Side-chain changes in a minibinder against a bacterial ArsR family regulator

The target was a bacterial ArsR family transcriptional regulator.

Target sequence: MVNDVWAALADPTRRRVVELLGSGPSRPSELADRIGTSRPALSRHLKVLRGTGIVTVDLDDTDARGLTYRLAPDGLTALRAWLDQVQAHWTDQLAEFKRHAERS

Starting binder sequence: SEFKRKIAEAEKQMAAEKKAVKETEEESKAAGLSDQEIKSRVSFVRLDFHFLILRPLKREIRVLYRASQ

Structure prediction before any mutation:
Amino acid sequence: MVNDVWAALADPTRRRVVELLGSGPSRPSELADRIGTSRPALSRHLKVLRGTGIVTVDLDDTDARGLTYRLAPDGLTALRAWLDQVQAHWTDQLAEFKRHAERS
Amino acid sequence: SEFKRKIAEAEKQMAAEKKAVKETEEESKAAGLSDQEIKSRVSFVRLDFHFLILRPLKREIRVLYRASQ
């Protein structure tokens, strides 16, 4: 589950979508315009991101046809925790590689 | 050796990332952004660094490590 989430973020367009939603909720048309991608391509990216739980969608109470996308309530927190884990793991690996290089 | 040079490059890039994070925090605070907005901007600096810089370097270092065995 968590690994599938971060595999989804290997795509640069999906990273831009999540970045824009980190600044606030947005409608699909606004996202497509700001990213410079087609509406069908954005729809596929949003479907992937919703399936991972990072992004959620709300119906506009004043316009039943309107959709607004946002980061899930814990999405930013989970991203930061994952980044901390990756950084810690890499720091340990680099120290080990450095010790190996010094013995060589 | 190329292995030692790539390790030094990785350390340099990790330092550059920390500097970019600090600069982003300082610029965001000066702009009056909320703590949440600052955390978001910092997170995306770190995320881009991870995929654009760190993962390719990590892969290269692993290849060189295997060749040195």

All structures and binding outcomes described here came from computation, and none was measured in an experiment.

The first design changed Phe3→Ile in the binder's first helix, and predicted binding stayed about the same. The phenylalanine ring had rested against target Phe97, His100 and Ala101, whereas the smaller isoleucine only grazed Ala101. The ring therefore appeared dispensable. The starting binder remained the parent, the best design so far and the basis for the next change.

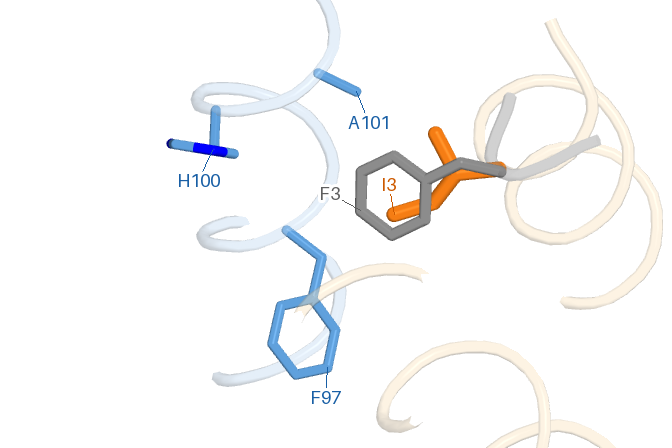
Binder Phe3→Ile beside target Phe97, His100 and Ala101, with the old side chain in gray, the new one in orange and target residues in blue. These views use one predicted model apiece and draw its polar contacts as dashes; some don't hold up in repeat predictions, and the text doesn't count them.

Tyr65→Ala, in the binder's second helix, was predicted neither to stabilize nor to destabilize the complex. Alanine gave up the tyrosine's contacts with target Phe97 and His100, and nearby hydrogen bonds to target Gln93 and His100 also disappeared. Binder His50 gained a contact with target Val86, which may have offset these losses. The parent was kept.

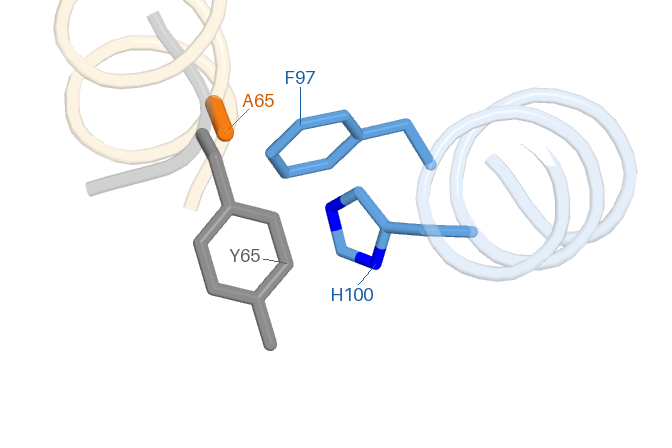
Binder Tyr65→Ala with target Phe97 and His100.

With Ile61→Leu in the second helix, the design was level with the parent by the score and was set aside. Both side chains lay against target Trp90 and Phe97. They are equal in size and differ in branching, and this aromatic surface seemed to accept either shape.

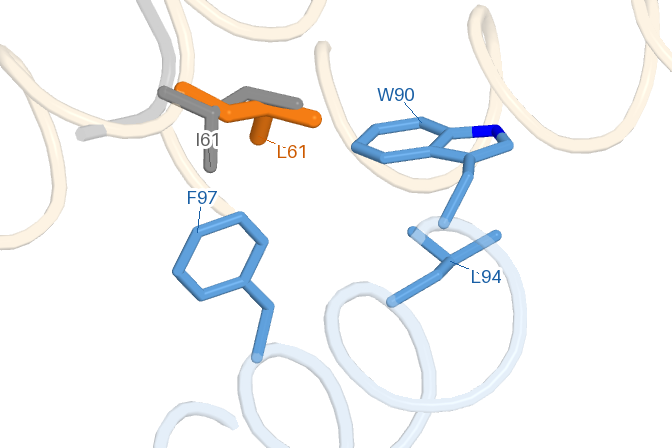
Binder Ile61→Leu near target Trp90, Leu94 and Phe97.

Ser68→Trp, near the binder's C terminus, gave a comparable predicted binder and was not retained. Serine had formed a hydrogen bond with target His100, and the large indole replaced it with packing against His100, Ala101 and Ser104. Binder Phe3 meanwhile lost touch with target His100, so the ring may merely have traded some contacts for others.

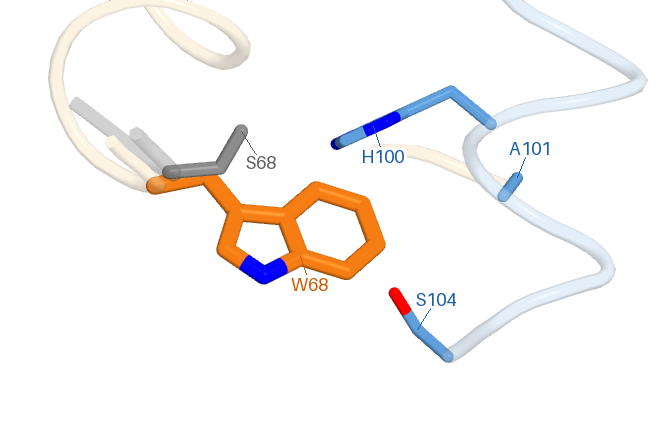
Binder Ser68→Trp beside target His100, Ala101 and Ser104.

Changing Phe51→Val, midway along the second helix, left predicted binding essentially unaltered. Phenylalanine had contacted target Leu9, Ala10 and Arg15, while valine met target Trp6 instead. The new hydrophobic partner may have compensated for the missing ring, but the parent kept Phe51.

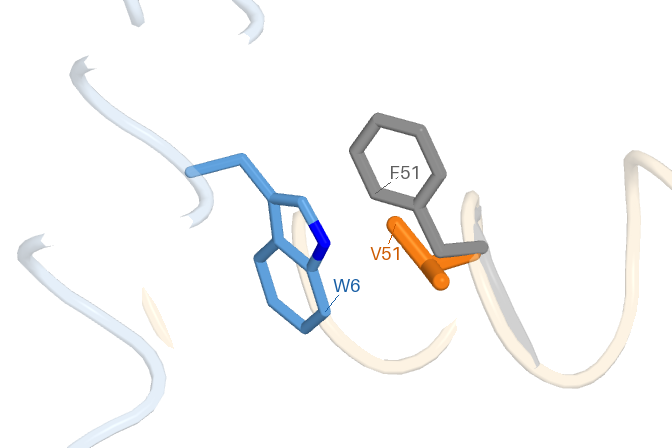
Binder Phe51→Val near target Trp6, with the old binder superimposed on the new pose.

Arg46→Gln, also in the second helix, was predicted to destabilize the complex. Arginine had formed a salt bridge with target Asp84 and hydrogen bonds with Gln87 and the backbone of Leu83. The shorter, neutral glutamine still lay against Leu83 and found a hydrogen bond to target Arg80, but the original polar network was gone. Arginine's reach and positive charge probably suited this site, and Arg46 stayed.

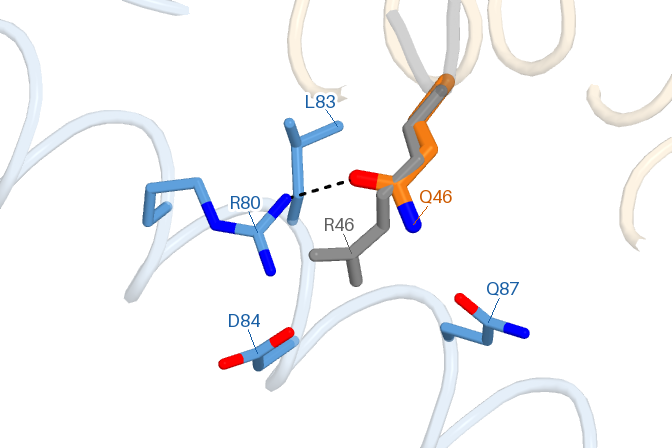
Binder Arg46→Gln among target Arg80, Leu83, Asp84 and Gln87.

The design carrying Tyr65→Met was neither a better nor a poorer predicted binder, and tyrosine was retained. Flexible methionine preserved the contacts with target Phe97 and His100. Since tyrosine, methionine and alanine all fared alike, packing from this position appeared to contribute little.

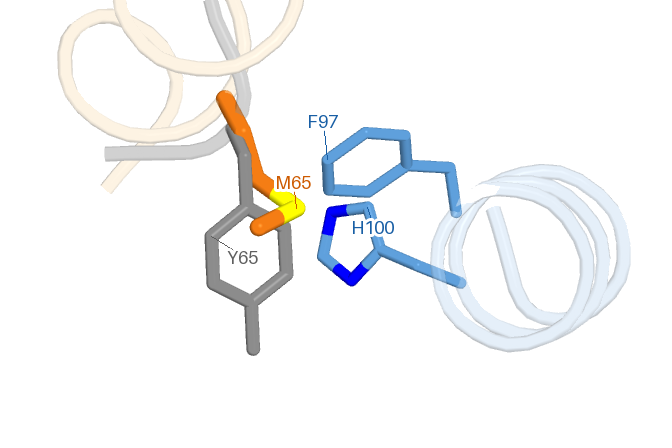
Binder Tyr65→Met with target Phe97 and His100.

Ser68→Arg made no appreciable difference to predicted binding. Arginine formed hydrogen bonds with target His100 and Ser104, and binder Gln69 also bonded to His100. Such bonds near a helix end may barely repay the cost of displacing water and ordering a long side chain. The parent was unchanged.

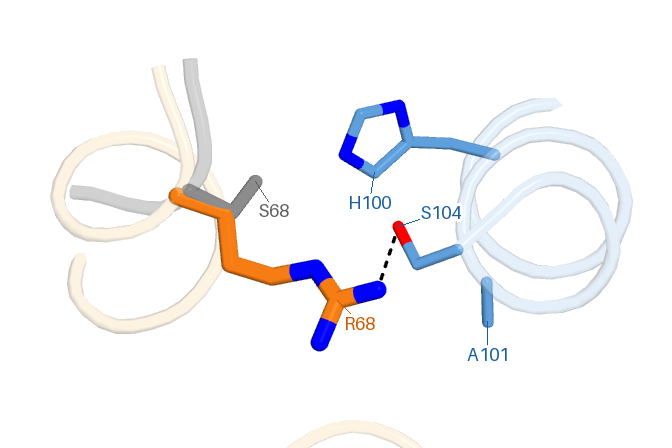
Binder Ser68→Arg beside target His100, Ala101 and Ser104.

With Ser40→Val, early in the second helix, predicted binding was stronger. The small, polar serine had only brushed target Gly22 and Leu76, whereas valine settled against Val18, Glu19 and Leu76. Its branched hydrocarbon side chain probably filled a largely nonpolar space that serine had left open. Contacts shifted elsewhere too. Binder Met14, Gln36 and Glu37 reached target Thr91, Leu71 and Gly22, respectively, while binder Arg46 lost its bond to the target backbone and binder Phe51 left target Leu9 and Ala10. This design became the parent.

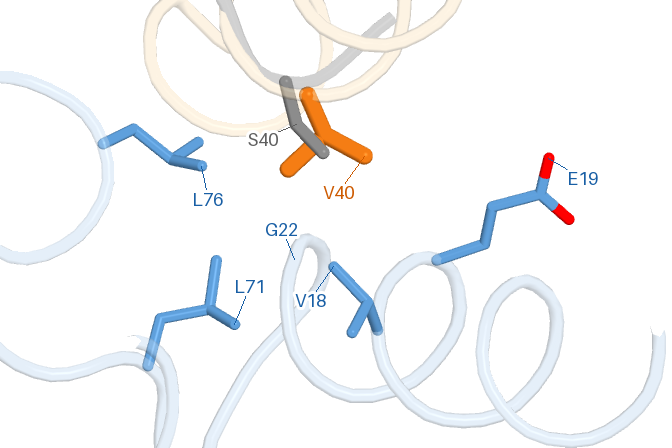
Binder Ser40→Val among target Val18, Glu19, Gly22, Leu71 and Leu76, with the old binder superimposed on the new pose.

Glu11→Asp, in the first helix, matched the new parent by the score and was not carried forward. The shorter aspartate lost glutamate's packing against target Leu94 and Lys98 but kept the salt bridge to Lys98. Either acid could reach the lysine, which suggested that the extra length mattered little.

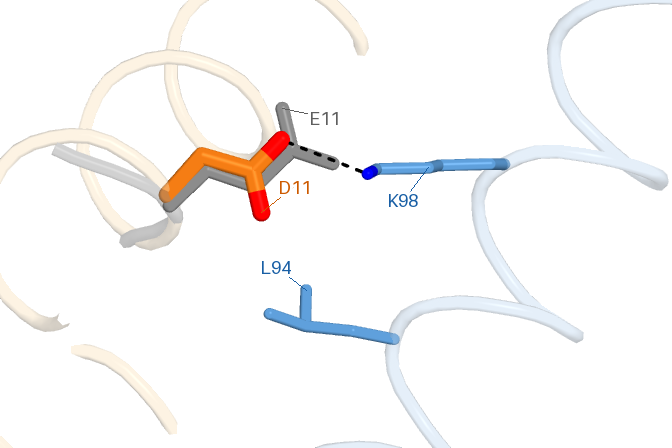
Binder Glu11→Asp with target Leu94 and Lys98.

Phe44→Glu, one helical turn from binder Val40, produced a far poorer predicted binder. The ring had covered target Leu9, Arg15, Val18 and Glu19, but glutamate made only glancing contact with Arg15 and Glu19 and formed no salt bridge. The likely cause was the loss of hydrophobic packing, compounded by placing a charge near nonpolar side chains and another acid. The parent kept Phe44.

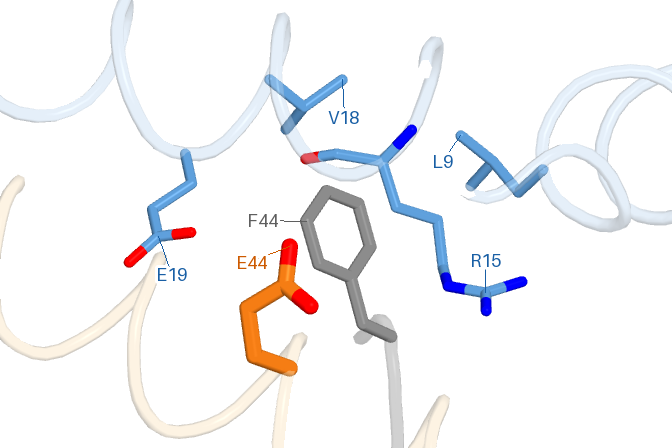
Binder Phe44→Glu near target Leu9, Arg15, Val18 and Glu19.

After Ser43→Glu in the second helix, the predicted stability of the complex was much as before. Serine had scarcely reached target Leu76 and Leu79. Glutamate lay against target Arg80, although the opposite charges formed no salt bridge, and binder Leu47 lost contact with target Leu79. The gains and losses apparently balanced, and serine stayed.

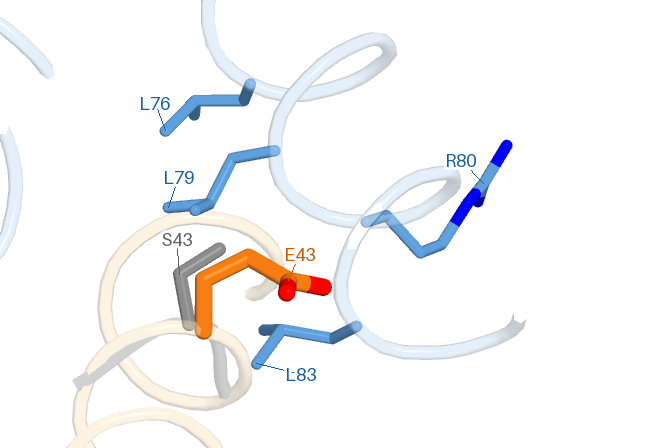
Binder Ser43→Glu among target Leu76, Leu79, Arg80 and Leu83.

Ile7→Val, in the first helix, was neither superior nor inferior by the score. Valine, shorter by a carbon, held on to target Lys98 but no longer reached Leu94 or Phe97. Binder Arg46 regained its hydrogen bond to the backbone of target Leu83, perhaps in compensation. The change was not adopted.

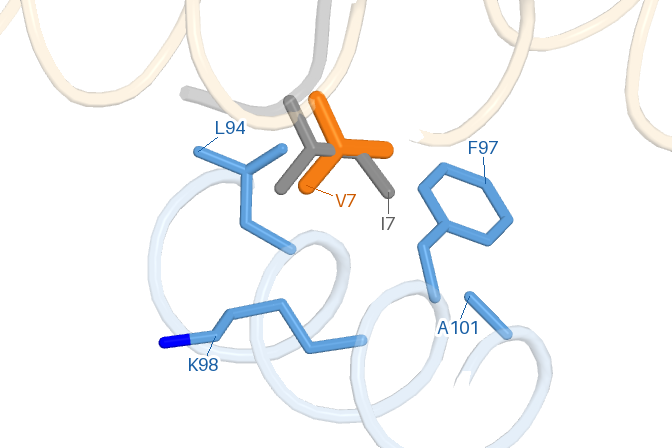
Binder Ile7→Val beside target Leu94, Phe97, Lys98 and Ala101.

The second-helix change Arg55→Lys yielded an equivalent predicted binder, and the parent stood. Both residues carried a positive charge and only skimmed target Asn3, so there was probably little to gain or lose.

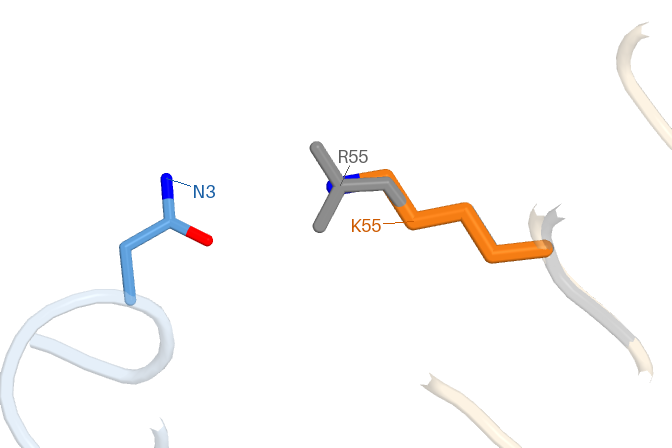
Binder Arg55→Lys near target Asn3.

For Arg62→Asn, farther along the same helix, predicted binding was about equal to the parent's. Arginine had made a hydrogen bond with target Gln93 and leaned on Phe97, while asparagine hardly reached either. These contacts seemed less valuable than those of binder Arg46, but the replacement offered no advantage and was dropped.

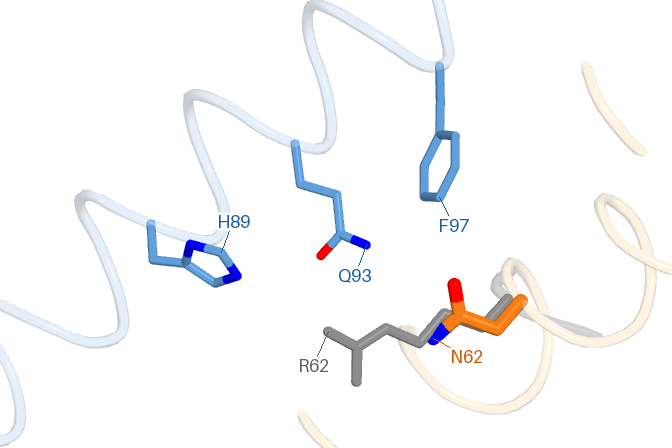
Binder Arg62→Asn with target His89, Gln93 and Phe97.

Ile61→Leu, now made in the parent containing Val40, again had no clear effect on predicted binding. Leucine preserved the contacts with target Trp90 and Phe97, consistent with a site that accepts either isomer. Isoleucine remained in place.

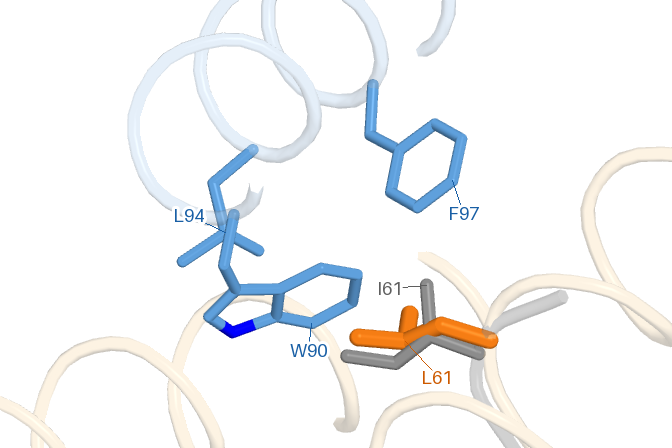
Binder Ile61→Leu beside target Trp90, Leu94 and Phe97.

Lys58→Phe, in the second helix, was predicted to stabilize the complex. Lysine had touched only target Trp90, whereas phenylalanine nestled against Trp90, Gln93, Leu94 and Phe97. A rigid, uncharged ring probably suited this aromatic and aliphatic patch better than a flexible, charged chain. Elsewhere, binder Gln36 and Arg46 gained hydrogen bonds to the target backbone, although some packing was lost and binder Arg41 came close to the like charge of target Arg16. The change was kept.

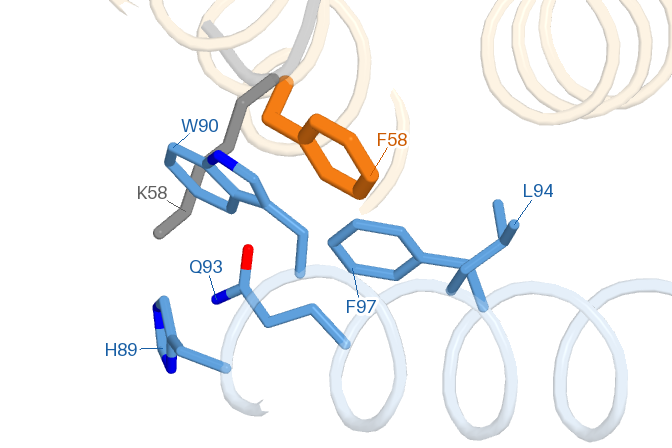
Binder Lys58→Phe among target His89, Trp90, Gln93, Leu94 and Phe97.

The best design overall thus combined Ser40→Val and Lys58→Phe. It was a far better predicted binder than the starting sequence, and its interface was modelled with confidence.

Final binder sequence: SEFKRKIAEAEKQMAAEKKAVKETEEESKAAGLSDQEIKVRVSFVRLDFHFLILRPLFREIRVLYRASQ

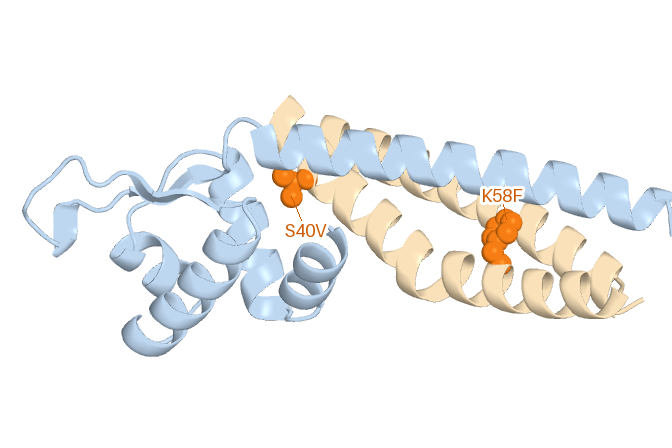
The whole final complex, with the target in pale blue, the binder in pale orange and the changed side chains, Val40 and Phe58, as orange spheres.

Against this target, the predictions favored hydrophobic side chains at two sites along the binder's second helix. At one, a small branched residue at binder position 40 and an aromatic ring at 44 covered the surface around target Leu9, Val18 and Leu76. At the other, an aromatic ring at binder position 58 met target Trp90, Leu94 and Phe97. Between them, the predictions favored a long, positive side chain at binder position 46, able to reach target Asp84 and Gln87.

The choices to avoid were an acid at binder position 44 and a shorter, neutral residue at 46, along with serine at 40 and lysine at 58. Binder positions 3, 7, 11, 43, 51, 55, 61, 62, 65 and 68 tolerated the single changes tried, and extra contacts near the C terminus brought no predicted benefit. Predicted binding was strongest when both nonpolar sites were filled and the arginine between them was preserved.